Researcher: The target is urease subunit gamma from Ureaplasma parvum serovar 3: MNLSLREVQKLLITVAADVARRRLARGLKLNYSEAVALITDHVMEGARDGKLVADLMQSAREVLRVDQVMEGVDTMVSIIQVEVTFPDGTKLVSVHDPIYK

The starting antibody Fv is: VH: QVQLVESGGGVVRPGRSLRLSCAASGFIFSDLDDNWVRQAPGKGLEWVAYIDNLGDDIYYRDSVKGRFTISRDDSKNTLYLQMNSLRTEDTAVYYCARDNGGSFSINVRLILLDVWGLGTTVTVSS VL: DIVMTQSPLSLSVTPGEPASISCRSSQSVVNKYGQSVLDWYLQKPGHSPQLLIYLASYRFSGVPDRFSGSGSGTEYTLKISRVEAEDVGVYYCMQSLQWPLTFGQGTKLEIK

Predicted complex (target, then binder):
Amino acid sequence: MNLSLREVQKLLITVAADVARRRLARGLKLNYSEAVALITDHVMEGARDGKLVADLMQSAREVLRVDQVMEGVDTMVSIIQVEVTFPDGTKLVSVHDPIYK
Amino acid sequence: QVQLVESGGGVVRPGRSLRLSCAASGFIFSDLDDNWVRQAPGKGLEWVAYIDNLGDDIYYRDSVKGRFTISRDDSKNTLYLQMNSLRTEDTAVYYCARDNGGSFSINVRLILLDVWGLGTTVTVSS
Amino acid sequence: DIVMTQSPLSLSVTPGEPASISCRSSQSVVNKYGQSVLDWYLQKPGHSPQLLIYLASYRFSGVPDRFSGSGSGTEYTLKISRVEAEDVGVYYCMQSLQWPLTFGQGTKLEIK
Repeated sequence: MNLSLREVQKLLITVAADVARRRLARGLKLNYSEAVALITDHVMEGARDGKLVADLMQSAREVLRVDQVMEGVDTMVSIIQVEVTFPDGTKLVSVHDPIYK
Repeated sequence: QVQLVESGGGVVRPGRSLRLSCAASGFIFSDLDDNWVRQAPGKGLEWVAYIDNLGDDIYYRDSVKGRFTISRDDSKNTLYLQMNSLRTEDTAVYYCARDNGGSFSINVRLILLDVWGLGTTVTVSS
Repeated sequence: DIVMTQSPLSLSVTPGEPASISCRSSQSVVNKYGQSVLDWYLQKPGHSPQLLIYLASYRFSGVPDRFSGSGSGTEYTLKISRVEAEDVGVYYCMQSLQWPLTFGQGTKLEIK
């Protein structure tokens, strides 16, 4: 199996997001890396599903509430930017203030 | 409470060395990138150095390359600036600043200095 | 190096009146995705700097909506719709498109 560095990085995000989901299911609050991975995975999977950039920018802000993350994590995550390849080209999905109240 | 506290400033003669420290608390220091920014008396802000959260990417302004070394010790939640061969033009207040912009930009680097320390004063005079 | 030039360098404003600060870069600060990689900072008297605006136009968390940023390419503006006493200080633009990071020389805002 030949994976580019970029493909390896995407797989690492997927694994981290799966860990984050299991931790949420156990009632744990997410740390910084888990929160970032979960939101990033939502964007990447939504793009793979054919969703539009504008839709992903909105839906990604609905993934994690402030009470699902450890204290202060919401202020450490002011923006998440993901470069994603769509059928019509490579675009940047920018999610501002991604952890909602 | 998120906090950055600089220390290690002082008055020294040209050619001497100082080591600045920046102690971080209230967040996971190893998750975020950091910068040193300085401000000469009565002057504007001047970026000095950058280090990423892994310690792999390091950048300096040209006037300090070869003389200053930025480093981090994540086990102590501390950022350092080793300043060698100090010159009078290095006289400034030195701030450490947390970078909130680069943590999620898998393919895009962004610098957002969201938390600053109070600064430590370095005076280089004969 | 990208040189950032601010104007005016000093500004005196009656409370409740608008203020406008300009920042010009020696070359474009727009990245390959069309984002303007330009930020605004405020340093209040006796304090360290604080982030106001990022990516030219996005207000940082906790910044009042009377602050707004705009511009593109090489020309950017910070506006304060109604200046308050707490807005006193020195305003800096900064580009982070490329190394070294560079600040404008600052604009001092004072109350008449």

Where do they meet?

Modeller: The heavy chain lies against target helix residues Tyr32 and Met76 and a strand running from Ile79 to Glu83. The light chain reaches that strand and target Leu92, Ser94 and His96. Numbering is sequential along each chain. Every structure and binding outcome here is computed rather than measured.

Researcher: The first mutant has heavy D31R and S103M. Heavy Asp31 touches target Tyr32 and Met76, and the heavy Ser103 backbone hydrogen-bonds to Tyr32. Any binding benefit?

Modeller: None; the pair is a predicted liability. The arginine adds a hydrogen bond to target Ser33, but the bond to Tyr32 disappears, as does one from heavy Asn100 to target Thr75. Those losses may outweigh the addition. The start remains the parent sequence, our best so far.

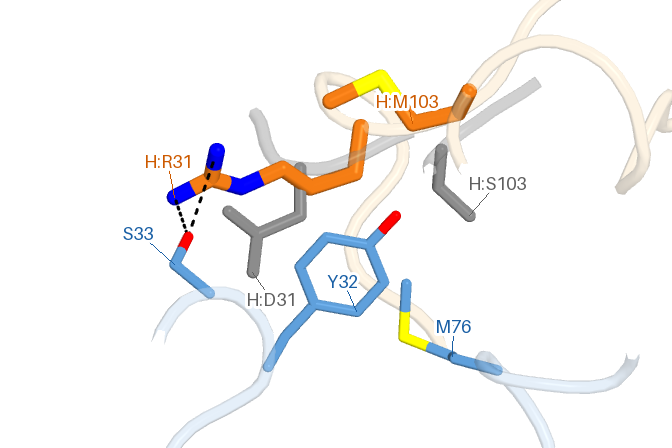
Heavy D31R and S103M near target Tyr32, Ser33 and Met76, with old side chains gray, new ones orange and target residues blue. These views use one predicted model apiece and draw its polar contacts as dashes; some don't hold up in repeat predictions, and the text doesn't count them.

Researcher: Next are heavy G102Y and light Y33F. The glycine has no stable contact, while light Tyr33 hydrogen-bonds to target Glu83 and touches Leu92. Gain, loss or no change?

Modeller: A large predicted gain, making this the parent sequence. In CDR-H3, heavy Tyr102 rests against target Val36 and Ile80 and pairs its backbone with Ile79 and Gln81. Light Phe33 loses the hydrogen bond but adds target Thr90 and Lys91. Strand pairing and hydrophobic burial could explain the gain, though this mutant alone cannot separate the changes.

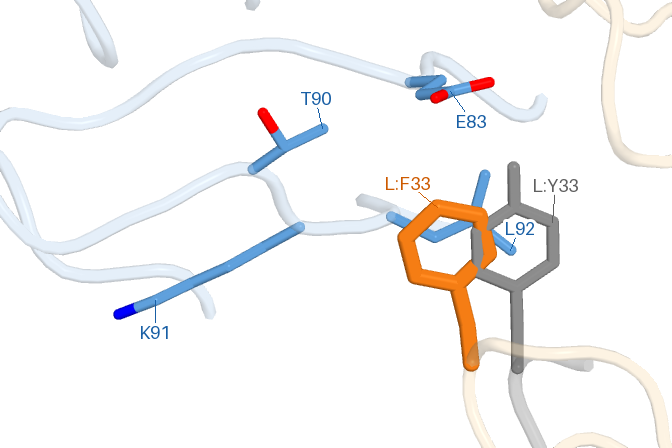
Light Y33F beside target Glu83, Thr90, Lys91 and Leu92.

Researcher: Take heavy D31Y and Y102L with light Q35R. The heavy residues have the contacts described, and light Gln35 hydrogen-bonds to target Gln81 and Ser94. How does it fare?

Modeller: It fares worse in prediction. Heavy Tyr31 keeps the aspartate's partners. Heavy Leu102 retains the strand pairing but loses target Ile80, and light Arg35 trades target Gln81 for the Leu92 backbone. Poorer packing at heavy 102 is one possible cause.

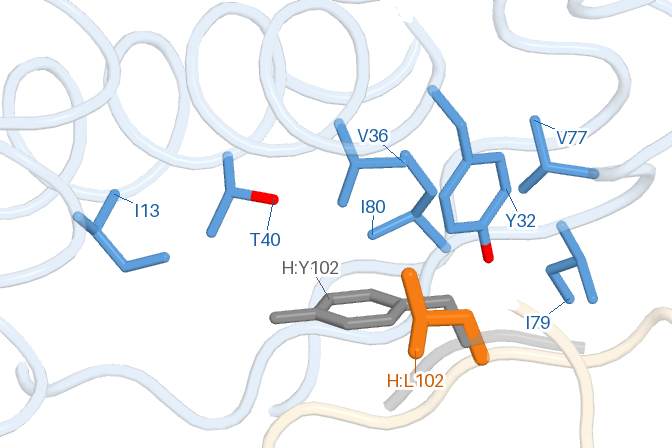
Heavy Y102L among target residues including Val36, Ile79 and Ile80.

Researcher: Heavy D114H replaces a CDR-H3 aspartate that only grazes target Thr75. Stronger binder or weaker?

Modeller: A weaker one, as modelled. The histidine is just as peripheral, but heavy Arg98 loses its hydrogen bond to the target Thr75 backbone, and nearby packing shifts. The aspartate may help position that arginine.

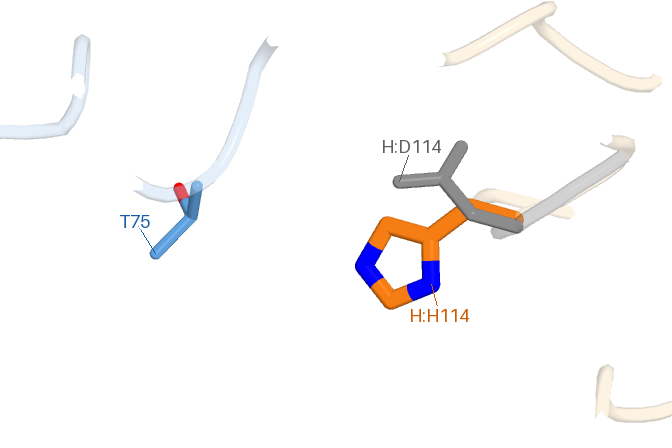
Heavy D114H near target Thr75.

Researcher: Light Q35S shortens the CDR-L1 glutamine that bonds to target Gln81 and Ser94. Does it bind more or less avidly?

Modeller: About equally avidly, by prediction, so the parent sequence stays. Serine merely brushes target Gln81 and Leu92. The lost hydrogen bonds seem worth little, perhaps because water can replace them.

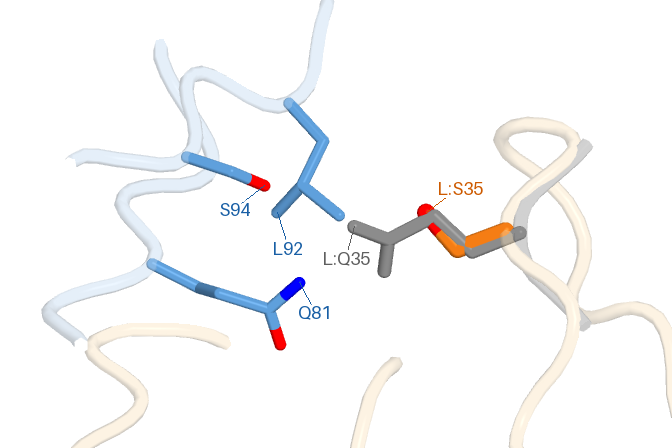
Light Q35S with target Gln81, Leu92 and Ser94.

Researcher: Light F33Y restores the hydroxyl on the CDR-L1 ring lying against target Glu83, Thr90, Lys91 and Leu92. Any benefit?

Modeller: No predicted benefit, no harm, and phenylalanine stays. Tyrosine keeps that packing and regains the bond to target Glu83, so the hydroxyl appears optional. This mutant differs from the start only by heavy G102Y, which therefore accounts for the earlier large gain.

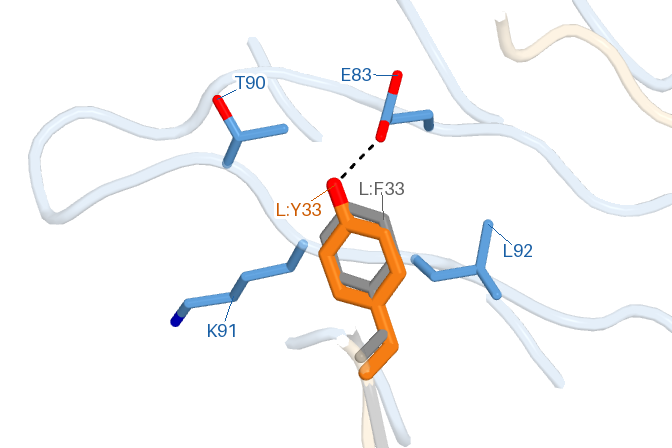
Light F33Y against target Glu83, Thr90, Lys91 and Leu92.

Researcher: Now heavy N100S, S103T and N107D, all in CDR-H3. Heavy Asn100 contacts target Thr75 through Ser78, heavy Ser103 skims target Gln81, and heavy Asn107 hydrogen-bonds to target Glu83. Gain or loss?

Modeller: A computed gain, and all three enter the parent sequence. The serine keeps only the bonds to target Ser78, the threonine settles against Gln81, and the aspartate sits near the similarly charged Glu83. Threonine's preference for extended backbones may help, but the contacts do not readily explain the gain.

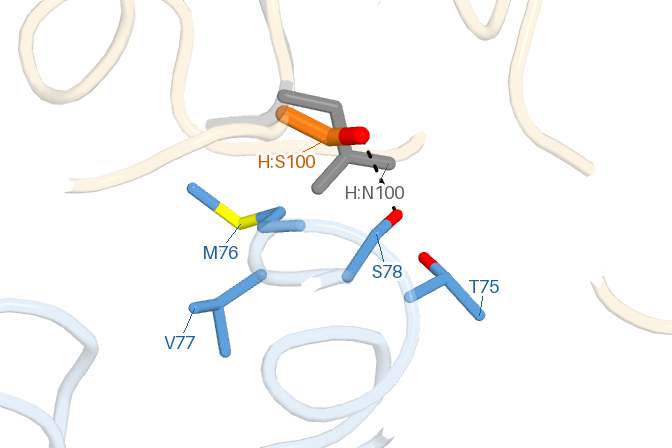
Heavy N100S alongside target Thr75, Met76, Val77 and Ser78.

Researcher: Heavy F104M replaces a ring touching target Gln9, Lys10, Ile13, Thr40, Met44 and Val82. How does that fare?

Modeller: About equally in the predictions, and it is not kept. Methionine retains all those contacts except Thr40, and its backbone still pairs with target Gln81 and Glu83. A flexible hydrophobic side chain apparently serves as well as the ring.

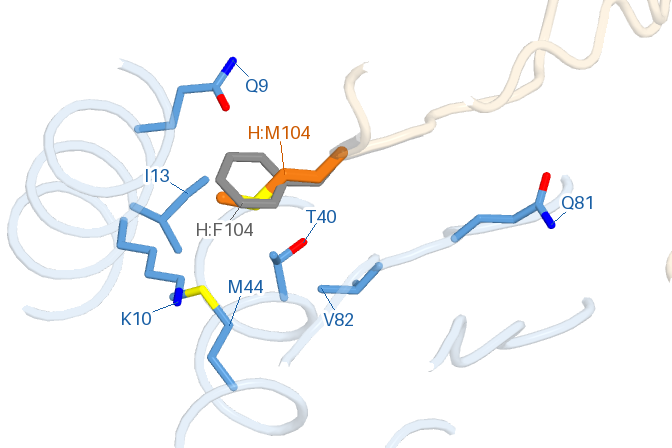
Heavy F104M among target residues including Gln9, Ile13, Met44 and Val82.

Researcher: Heavy Y102R replaces the tyrosine resting on target Val36 and Ile80. Stronger or weaker?

Modeller: A weaker predicted binder. The backbone pairing survives, but arginine loses both side-chain contacts. Heavy Phe104 takes them up while leaving target Gln9 and Met44. A charged group probably suits this hydrophobic patch poorly.

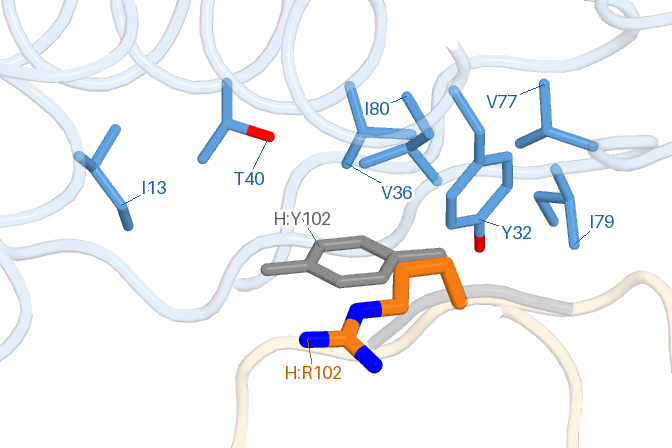
Heavy Y102R near target residues including Tyr32, Val36 and Ile80.

Researcher: Consider heavy L32Q, D99N and S100Q. The leucine touches target Tyr32 and Met76, the aspartate has no lasting contact, and the serine bonds to target Ser78. Does this bind more or less avidly?

Modeller: Less avidly, as computed. Heavy Gln100 spreads across target Thr75 to Ser78, heavy Asn99 stays out of contact, and heavy Gln32 loses target Tyr32. Lost hydrophobic packing or altered loop support could outweigh the extra hydrogen bonds.

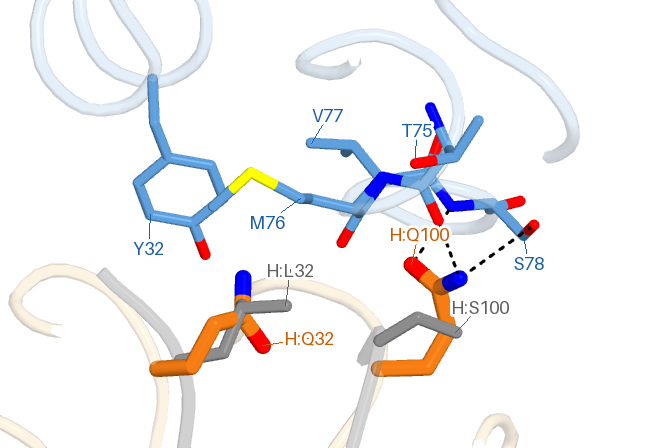
Heavy S100Q and L32Q with target Tyr32 and Thr75 through Ser78.

Researcher: Heavy D31V comes with light F60L. The aspartate touches target Tyr32 and Met76, and the phenylalanine scarcely reaches target Ser78. Any benefit?

Modeller: Neither benefit nor harm is predicted, so neither is kept. Valine retains target Tyr32 but loses Met76, and leucine stays marginal. Both positions seem tolerant, unless their effects cancel.

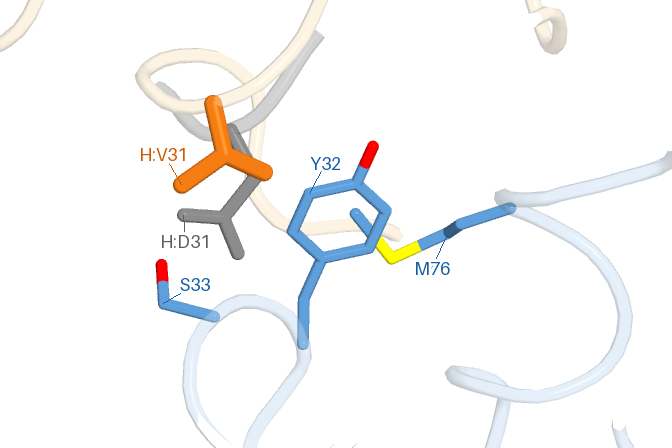
Heavy D31V beside target Tyr32, Ser33 and Met76.

Researcher: Light Q35Y puts a ring where glutamine bonds to target Gln81 and Ser94. Gain, loss or no change?

Modeller: A slight predicted loss. Tyrosine bonds to target Ser94 and the Leu92 backbone but not Gln81. Serine loses that bond harmlessly, so the added bulk is a likelier cause.

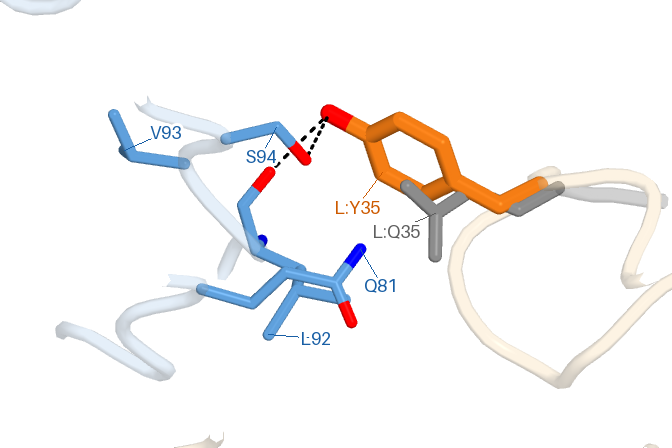
Light Q35Y near target Gln81, Leu92, Val93 and Ser94.

Researcher: Heavy I28S replaces a CDR-H1 isoleucine in faint contact with target Met76. How does it fare?

Modeller: Slightly better in prediction, and it joins the parent sequence. Serine makes steadier contact with target Met76. That may help, though the contacts say little else about why.

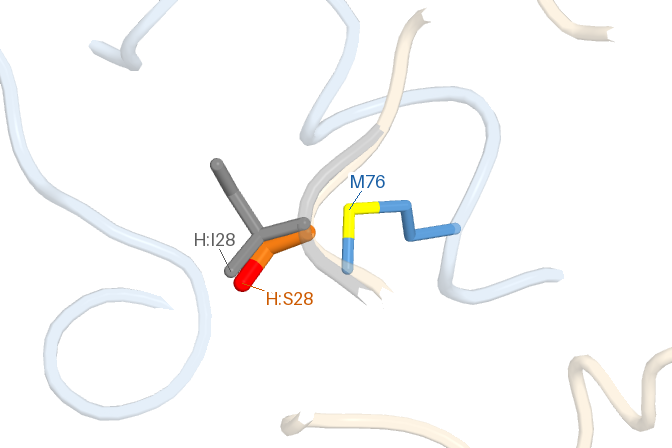
Heavy I28S next to target Met76.

Researcher: Heavy S28Y and light Q35H replace that serine on target Met76 and the glutamine bonded to target Gln81 and Ser94. Stronger or weaker?

Modeller: Neither; it is expected to bind about equivalently, and the parent sequence stands. The tyrosine reaches target Met70 and Val73 as well as Met76, while histidine keeps only target Leu92. Unless the changes offset each other, heavy 28 need not be small.

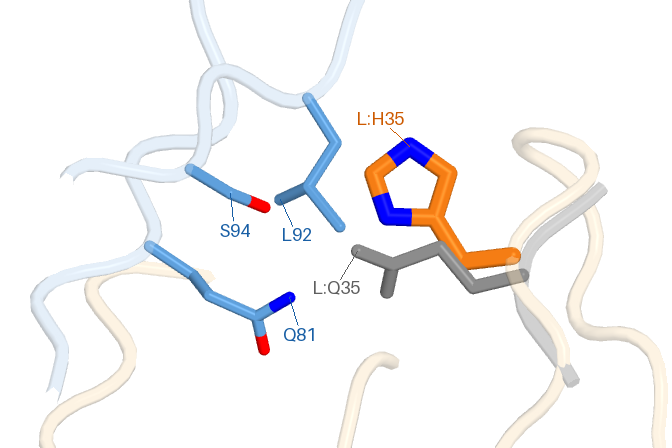
Light Q35H with target Gln81, Leu92 and Ser94.

Researcher: Take heavy Y102F, F104L and I106L. The tyrosine covers target Val36 and Ile80, the phenylalanine touches target Gln9, Lys10, Ile13, Thr40 and Val82, and the isoleucine grazes target Glu83. Does it bind more or less avidly?

Modeller: About equally avidly, as modelled, so none is kept. Heavy Phe102 preserves the tyrosine's contacts, suggesting the hydroxyl is dispensable. Heavy Leu104 keeps its backbone pairing but packs against only target Gln9 and Val82. Heavy Leu106 reaches target Leu5 and Arg6, and heavy Asp107 forms a salt bridge with that arginine, possibly compensating.

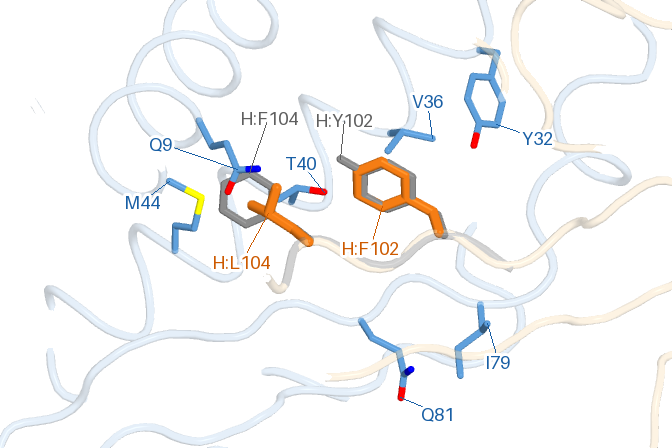
Heavy F104L and Y102F among target residues including Gln9, Val36, Ile79 and Gln81.

Researcher: Which sequence is best overall?

Modeller: The one with heavy I28S, N100S, G102Y, S103T and N107D plus light Y33F, predicted to bind far better than the start: VH: QVQLVESGGGVVRPGRSLRLSCAASGFSFSDLDDNWVRQAPGKGLEWVAYIDNLGDDIYYRDSVKGRFTISRDDSKNTLYLQMNSLRTEDTAVYYCARDSGYTFSIDVRLILLDVWGLGTTVTVSS VL: DIVMTQSPLSLSVTPGEPASISCRSSQSVVNKFGQSVLDWYLQKPGHSPQLLIYLASYRFSGVPDRFSGSGSGTEYTLKISRVEAEDVGVYYCMQSLQWPLTFGQGTKLEIK

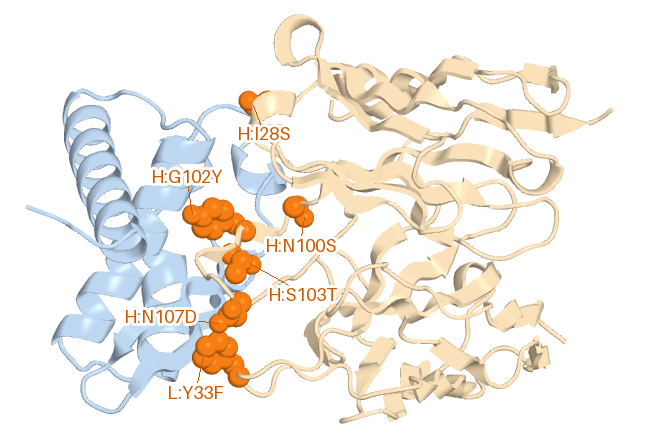
The final complex, with the target pale blue, the binder pale orange and side chains that differ from the start as orange spheres.

Researcher: What does this target want from a binder?

Modeller: The predictions favor a CDR-H3 whose backbone at heavy 100, 102 and 104 pairs with the target from Ser78 to Glu83. Above all, they favor an aromatic ring at heavy 102 over target Val36 and Ile80. Heavy 104 suits a sizeable hydrophobic residue, and light 33 takes phenylalanine or tyrosine against target Leu92. Heavy Ser100, Thr103 and Asp107 are favored as a set, and heavy Ser28 slightly. Light Tyr54 and Tyr58 cover target His96, but no mutant tests them.

The predictions argue against glycine or arginine at heavy 102, histidine in place of heavy Asp114 and, mildly, tyrosine at light 35. Extra side-chain hydrogen bonds alone do not reliably improve predicted binding.